A binder for this site on the SprT-like protein of Streptococcus agalactiae serotype III faces a mixed surface. Phenylalanine, isoleucine and leucine side chains lie among acidic and basic ones, so covering the nonpolar groups risks stripping water from the charges beside them.

Target sequence: MDLVLSSQTDLTNYVKKVSIEDFGCQFLHTAHWNNRLRTTGGRFFPNDRHLDFNPKIYREFGIDIFRKIVRHELCHYHLYIQGKGYQHRDKAFKELLEKVDGLRYTPRVTAVKVNYHHYSCQSCGQVYRRRRRVNLRKFACGYCHGRLIESF

Starting minibinder, 75 residues: SDEEVRRAAEELKRAARRRGVSKNELIQILILYYFAAEGEADEEDRAFLEQYRDLVPESLRSPDMVRRIAREINQ

Co-folded model of the target and the binder:
């Protein structure tokens, strides 16, 4: 069966399928494609319990990765319906997300958190990282003496 | 090539494991590089990526490469 998720109905039916298959619970509301989402894969709306999804993720990364984003939003949905902590920081959300193999959207907080400034040589492409900003008027590429620029 | 992508995916998975970065977090990082190359990343996204800049080599950050590598990792 070709699974084409072009319409709101097709998308909603797919989310219902994922909800039953991956959560064992029914999804009783609606899902919508939202072209205004930039880097966010999806969004849960508590007021009317609908889900929005970023069509770029589906088109560019395929249905298997998209399924992981659907799982993420369904974690919000099902926990909210159950009256549990449904936000990213809540233990119930983190546990359910891991159980169903969903993607995360927020930066991971790690025990080793190092803020680096990144530089690259315009001439040879050599990359440098430094804990403090470098004075680019005084510091040049150590390999070719070319000009460095800050990169992201 | 498919073999180049498969090799890059394995290398990135190993590098991620050494840093305690999960497979799903790696996929998310690759998705954000895709959007950054498309000009969609905001300051918060860029700050997130800066924490992991040395995890994904610049040679692998093109939109086509990150898309293909993420799909390979997800399998």
């Amino acid at each position: 069966m070709d699974l084409v998720l072009s319409s709101q109905t097709d998308l909603t039916n797919y989310v219902k399928k994922v909800s039953i298959e991956d959560f064992g619970c029914q999804f009783l509301h609606t899902a919508h494609w939202n072209n205004r989402l930039r880097t966010t894969g999806g969004r849960f709306f508590p007021n009317d319990r609908h889900l929005d999804f970023n069509p770029k993720i589906y088109r560019e990364f395929g249905i298997d990765i998209f399924r992981k984003i659907v799982r993420h939003e369904l974690c919000h949905y099902h926990l909210y319906i159950q009256g549990k902590g449904y936000q990213h920081r809540d233990k119930a959300f983190k546990e359910l997300l891991e159980k169903v193999d969903g993607l995360r959207y927020t930066p991971r907080v790690t025990a080793v958190k190092v803020n680096y400034h990144h530089y690259s040589c315009q001439s040879c492409g050599q990359v440098y990282r430094r804990r403090r900003r470098v004075n680019l008027r005084k510091f040049a590429c150590g390999y070719c003496h070319g000009r460095l620029i800050e990169s992201f | 090539s498919d073999e180049e992508v498969r090799r890059a995916a394995e290398e990135l998975k190993r590098a991620a494991r050494r840093r305690g970065v999960s497979k799903n977090e790696l996929i998310q990082i690759l998705i954000l590089y895709y959007f950054a190359a498309e000009g969609e990343a905001d300051e918060e996204d860029r700050a997130f990526l800066e924490q992991y800049r040395d995890l994904v080599p610049e040679s692998l950050r093109s939109p086509d490469m990150v898309r293909r590598i993420a799909r390979e990792i997800n399998q």

All structures and outcomes here are computer predictions, with binding judged from a model's assessment of the interface rather than measured.

The binder's helix 2 supplies much of the starting interface, helix 4 lies against target E60, F61, I65 and K68, and helix 3 meets target loops. Each design mutates the current lead, the best design so far. Residues belong to the binder unless marked as the target's.

## Design 1: R53K

The loop residue R53 only grazes target F152. With lysine there, the design scores level with the start, which remains the current lead. K53 finds no lasting partner, suggesting that the arginine's contact contributes little.

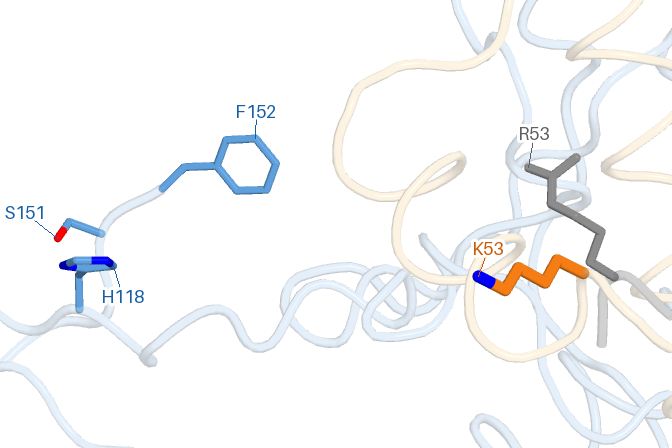
R53K near target H118, S151 and F152, with the old side chain gray, the new one orange and target residues blue. Each close-up shows one of several predicted models, with close polar atoms joined by dashes; the text counts only contacts that most of the models share.

## Design 2: N24Q

N24, on helix 2, hydrogen-bonds to target K68, D101 and the backbone of G102, and rests against target K68 and L103. Lengthening it to glutamine is predicted to weaken binding. Q24 keeps the bonds to target K68 and D101 but loses the backbone bond, probably because the extra methylene misplaces the amide.

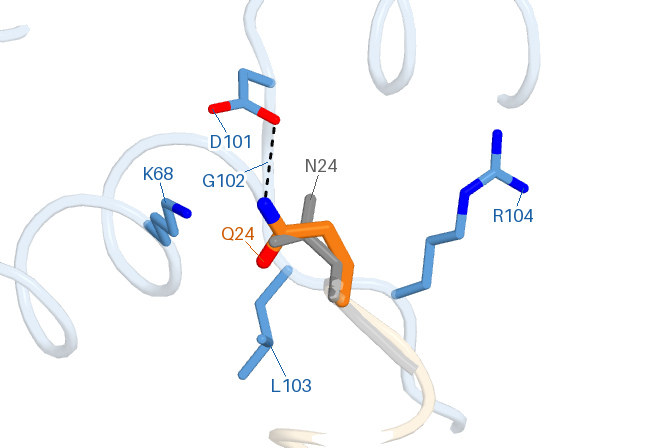
N24Q among target K68, D101, G102, L103 and R104.

## Design 3: N24D

Aspartate keeps the size of N24 but puts a charge where the amide links target K68, D101 and G102. The modelled interaction gets weaker. D24 forms a salt bridge with target K68, yet sits near the negative target D101 and loses the backbone bond. A likely reason is that asparagine can both donate and accept hydrogen bonds, whereas a carboxylate only accepts.

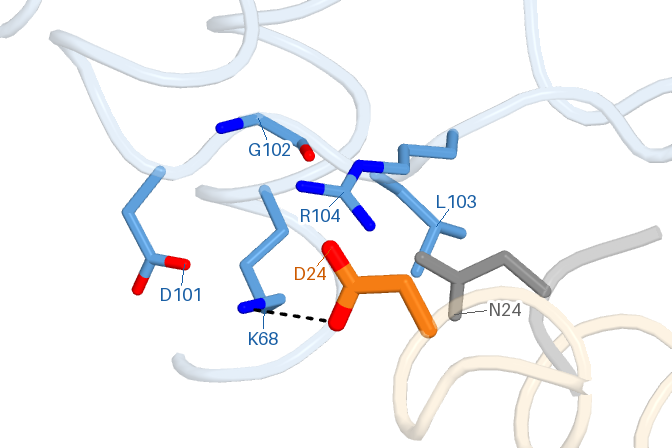
N24D with target K68 and D101 through R104.

## Design 4: G20Q

G20 lies in a loop with no stable contact to the target. Glutamine leaves predicted binding about the same. It engages nothing either, and the contacts gained and lost elsewhere as the binder shifts appear to balance.

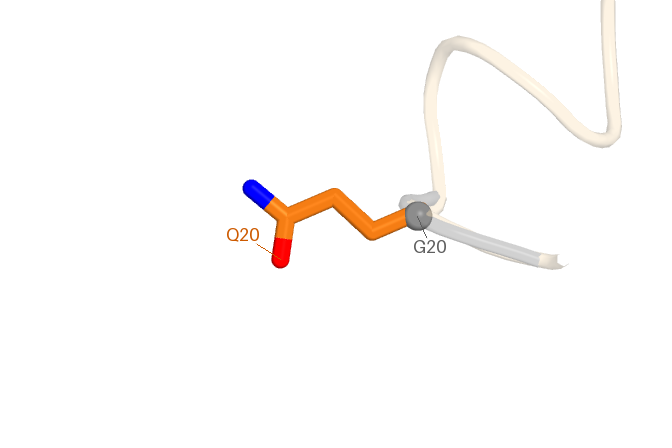
G20Q, with the old binder overlaid on the new pose and no target residue near enough to draw.

## Design 5: Q28G

Q28, on helix 2, lies against target Y105. Removing its side chain is predicted to improve binding, and this design becomes the current lead. G28 just brushes target L103 and Y105, while the binder shifts and D42 gains a salt bridge to target R108. Glycine adds little contact itself, so the benefit may come from that repositioning.

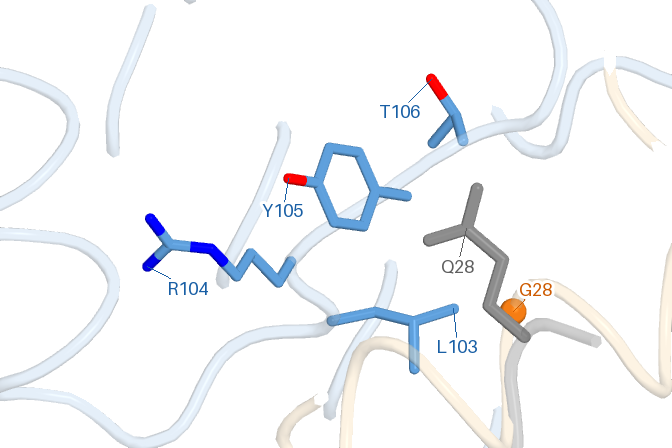
Q28G beside target L103, R104, Y105 and T106.

## Design 6: A47E

A47, on helix 3, has no regular partner on the target. The glutamate version scores on a par with the current lead and is set aside. E47 also stays unengaged, so its charge probably remains in water.

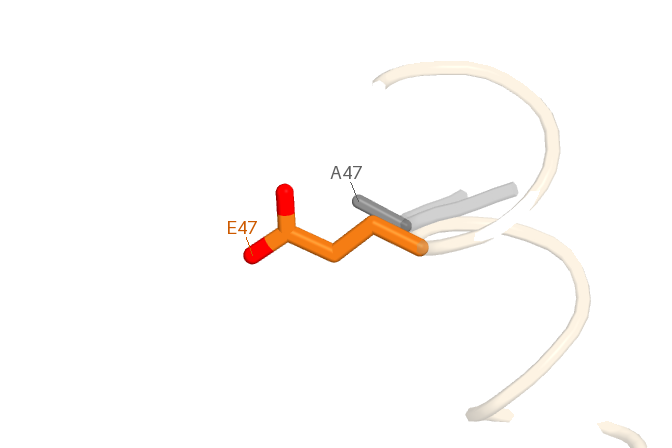
A47E, with no target residue close enough to show.

## Design 7: D45I

D45, on helix 3, hydrogen-bonds to target T39 and pairs with target R108. Swapping it for isoleucine makes little difference to predicted binding, and D45 stays. I45 leans on target P107 instead, while E40 trades target R38 for target K56. The new contacts may offset the lost ones.

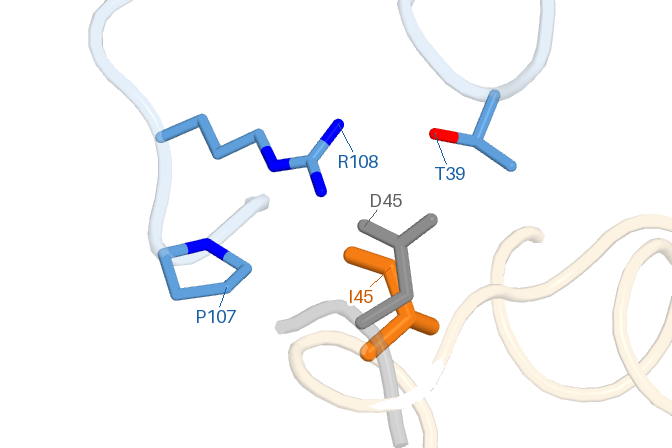
D45I near target T39, P107 and R108.

## Design 8: E25D/G28Q/E38R/I73V

On helix 2, E25 forms a salt bridge with target R104 and G28 skims target L103 and Y105. Neither E38, further along, nor I73, on helix 4, holds a target contact. Together the mutations are predicted to strengthen binding, and all four enter the current lead.

D25 keeps the salt bridge, the restored Q28 makes only light contact, and the binder's R38 and V73 have no steady partners. These contacts do not explain the gain, and no single mutation can be credited. Glycine at 28 is evidently dispensable in this combination.

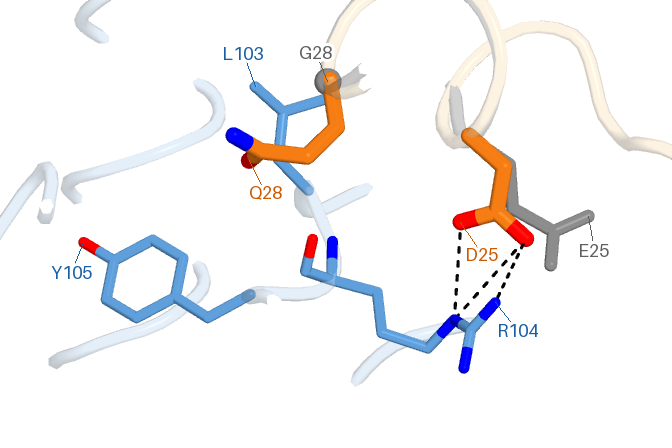
E25D/G28Q by target L103, R104 and Y105, with the old binder overlaid on the new pose.

## Design 9: A70D

The methyl group of A70, on helix 4, sits against target F61. Aspartate here scores far below the current lead. D70 meets target I65 and K68 instead, and R67 loses its packing with target E60 and F61. Even with a salt bridge to the lysine, a carboxylate is probably costly to bury beside this nonpolar patch.

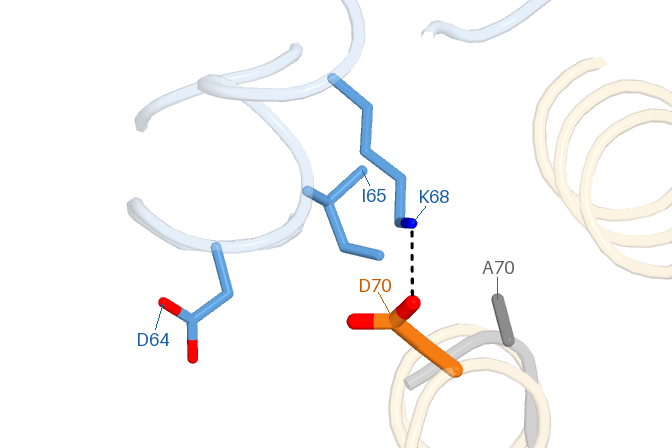
A70D near target D64, I65 and K68, with the old binder superimposed on the new pose.

## Design 10: R67M

R67, also on helix 4, lies along target E60 and F61. With methionine the modelled interaction is essentially unchanged, and the current lead stands. M67 covers the same residues, suggesting that a long flexible chain matters more here than positive charge.

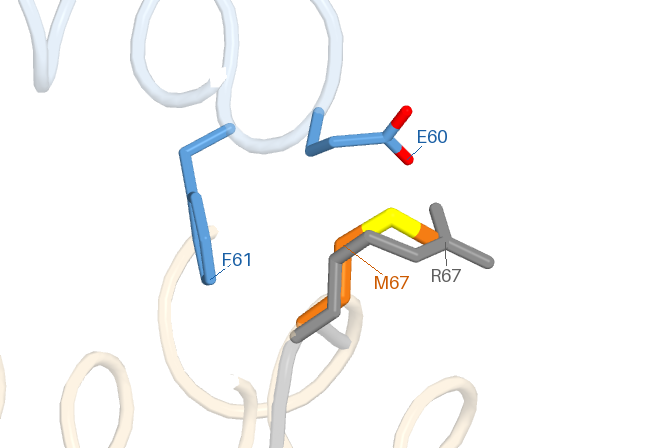
R67M against target E60 and F61.

## Design 11: E58I

The loop residue E58 makes no persistent contact with the target. Isoleucine is predicted neither to improve nor to impair binding, and is not kept. I58 likewise has no partner, which probably explains the indifference.

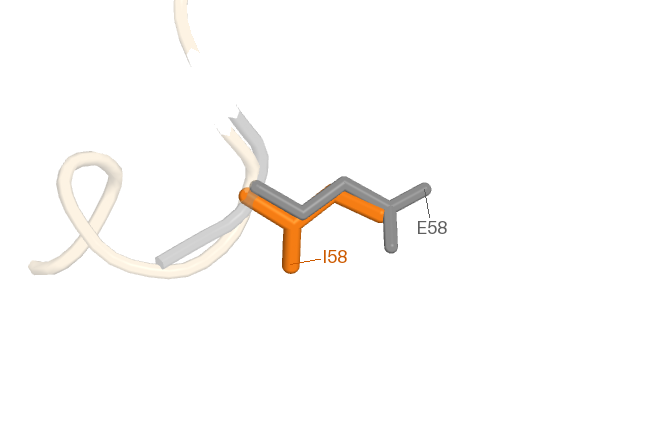
E58I, with the old binder laid over the new pose and no target residue within drawing range.

## Design 12: N24W/F35E/G39W/R61L

N24 holds the hydrogen bonds around target D101, and F35, on helix 2, nestles against target T39, K56 and I57. In the loops, G39 grazes target R38 and R61 has no steady contact. The combination is predicted to impair binding severely. The binder can no longer be placed reliably, so new contacts cannot be read. Losing both N24 and F35 is a plausible cause, but the four effects cannot be separated.

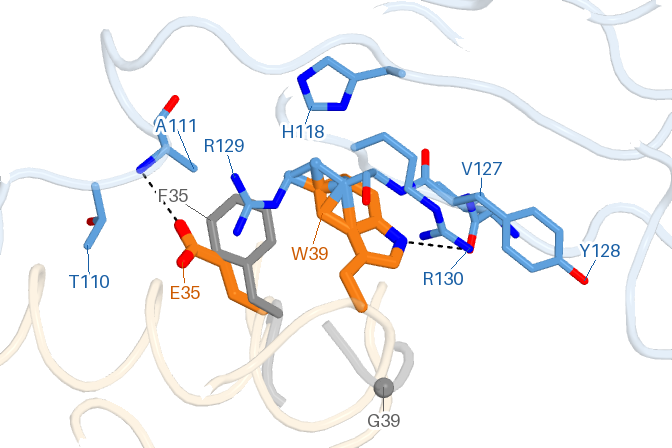
F35E/G39W with target T110, A111, H118 and V127 through R130, the old binder overlaid on the new pose.

## Design 13: A70F

This time the small A70, next to target F61, becomes a large aromatic residue. The modelled interaction gets much weaker. F70 touches target F61 and I65, but the binder shifts, and helix 3 loses contacts with target P107 and R108. Since aspartate and phenylalanine both fare poorly, the position probably has room only for a small side chain.

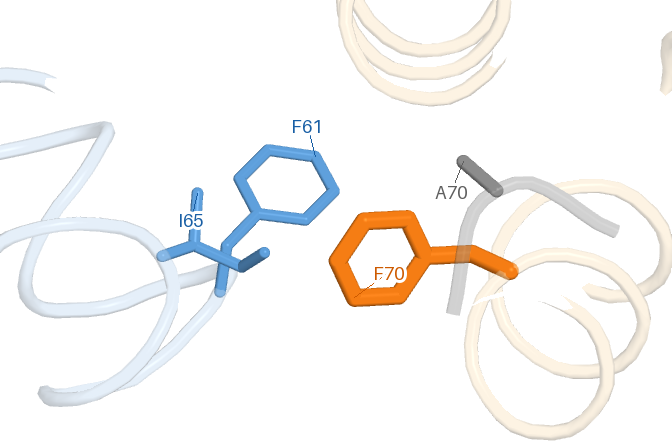
A70F beside target F61 and I65.

## Design 14: Y34N/R38I/G39E/A41E

Y34, on helix 2, hydrogen-bonds to target E60 and lies against target E60 and F61. The binder's R38 has no partner, while G39 and A41 brush target R38 and T39 respectively. This design scores below the current lead. N34 keeps the hydrogen bond and touches target F61 but no longer packs against target E60. I38 stays free, and the new glutamates make only glancing contact. Losing the ring may matter, though it is not tested alone.

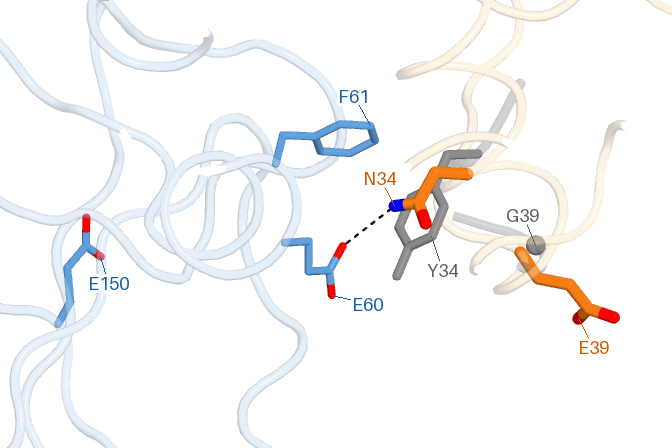
Y34N/G39E with target E60, F61 and E150.

## Design 15: F35Y

Tyrosine adds just a hydroxyl to F35, whose ring meets target T39, K56 and I57. That addition is predicted to weaken binding sharply. Y35 loses target K56, and as the binder shifts, F48 and R71 also lose packing. The site may be too snug for the hydroxyl, or may bury it without a hydrogen-bond partner.

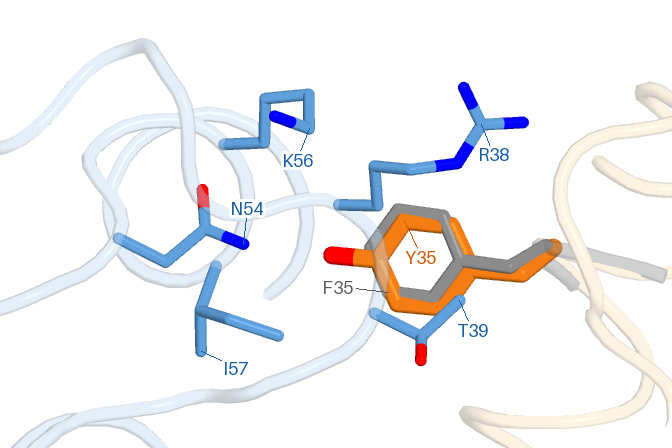
F35Y among target R38, T39, N54, K56 and I57.

## Design 16: K23R/N24D/Y33F/M65F

On helix 2, K23 sits near the like-charged target K68, and N24 bonds to target K68, D101 and G102. Y33 and M65 lack stable target contacts. The result scores far below the current lead. R23 pairs with target D101 but remains near target K68, F33 reaches target F152, and F65 stays unengaged. D24 again loses the backbone bond and lies close to target D101. Because N24D is unfavorable alone, it probably explains part of the drop.

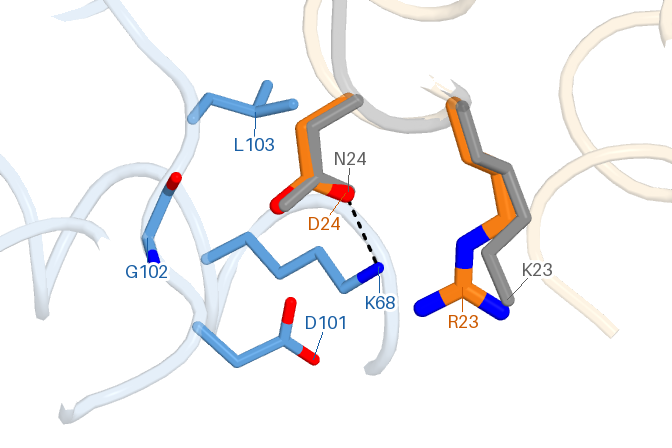
K23R/N24D near target K68, D101, G102 and L103.

## Design 17: F35N

A small amide replaces the F35 ring that rests on target T39, K56 and I57. Predicted binding holds about steady, and the current lead is retained. However, the binder now docks differently, with N35 hydrogen-bonding to the backbone of target T106 and R108 and touching target P107. The tie probably reflects this alternative arrangement, so it does not show that asparagine suits the original site.

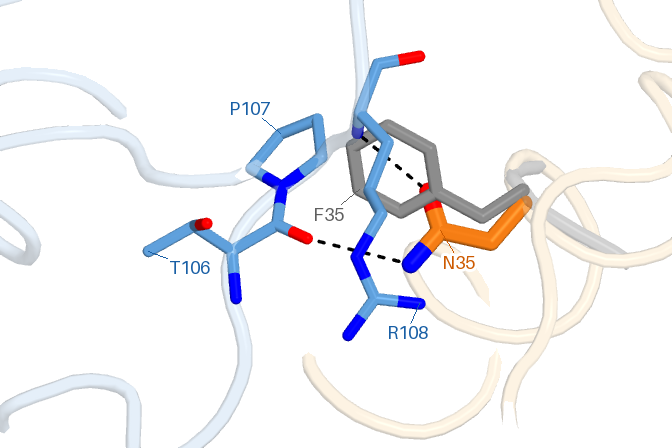
F35N by target T106, P107 and R108, with the old binder superimposed on the new pose.

## Design 18: K23D/F35H/E44Q/Q51L

K23 is near target K68, and F35 contacts target T39, K56 and I57. On helix 3, E44 pairs with target R108 and Q51 grazes target V109. These mutations are predicted to impair binding. D23 finds no partner, H35 keeps only target T39, Q44 bonds to the backbone of target V109, and L51 meets target V109 and V112. Reduced packing at 35 may outweigh the additions, although the lost salt bridge could also contribute.

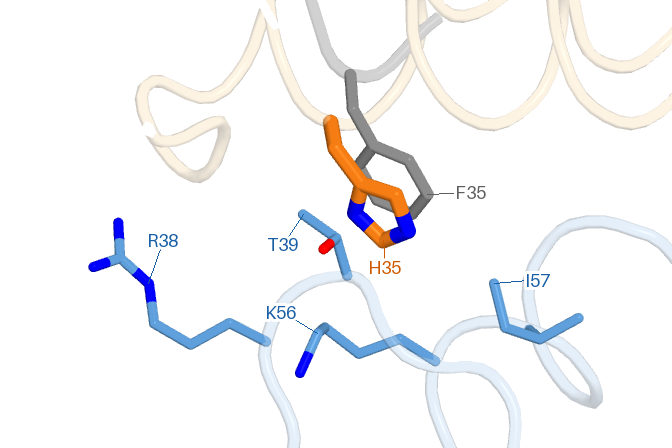
F35H with target R38, T39, K56 and I57.

## Design 19: N74V

N74, near the end of helix 4, touches target I65 and hydrogen-bonds to target K68. With valine the modelled interaction gets stronger, and the mutation is kept. V74 gives up the hydrogen bond and fits against target D64, I65 and K68. Nonpolar contact with the isoleucine and the carbon portions of its charged neighbors is probably worth more than a bond for which water competes.

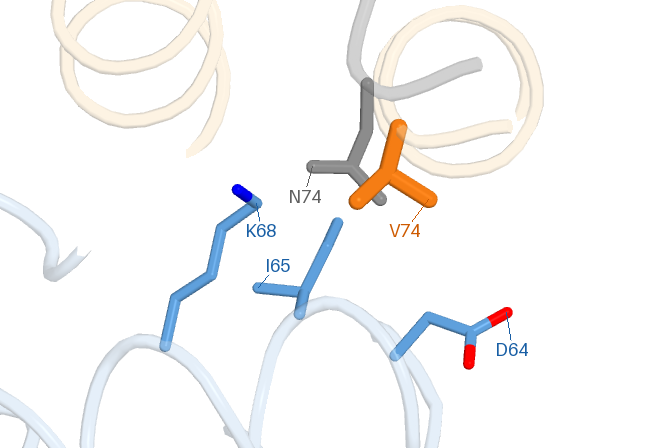
N74V against target D64, I65 and K68.

## What the target asks of a binder

Design 19 is the best overall and scores far above the start. It carries E25D/E38R/I73V/N74V, position 28 having returned to glutamine, and its interface is predicted with confidence.

Final sequence: SDEEVRRAAEELKRAARRRGVSKNDLIQILILYYFAARGEADEEDRAFLEQYRDLVPESLRSPDMVRRIAREVVQ

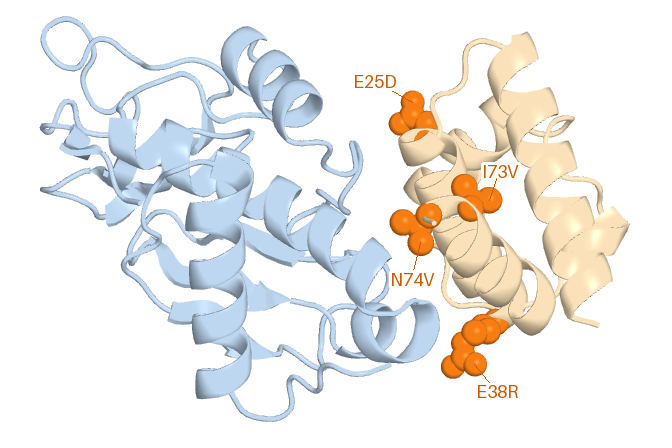
The final complex, with the target pale blue, the binder pale orange and side chains that differ from the start as orange spheres.

The predictions favor closely fitted nonpolar cover over target F61 and I65, with a small alanine at 70 and a compact valine at 74. I27, I31, Y34 and R71 also cover this patch, though none is tested alone. At 67, the long chain of either arginine or methionine serves. In this pose, phenylalanine is the preferred residue at 35, against target T39, K56 and I57.

Among the polar contacts, they favor asparagine at 24, whose short neutral amide links target K68, D101 and the G102 backbone. Beside it, either acidic residue at 25 pairs with target R104. Positions 20, 45, 47, 53 and 58 tolerate the mutations tried, without predicted gain.

The changes to avoid, by these predictions, are extra length or negative charge at 24, a ring hydroxyl at 35, and bulk or a carboxylate at 70. At those positions, preserving the fit appears to count for more than adding a salt bridge or a larger contact surface.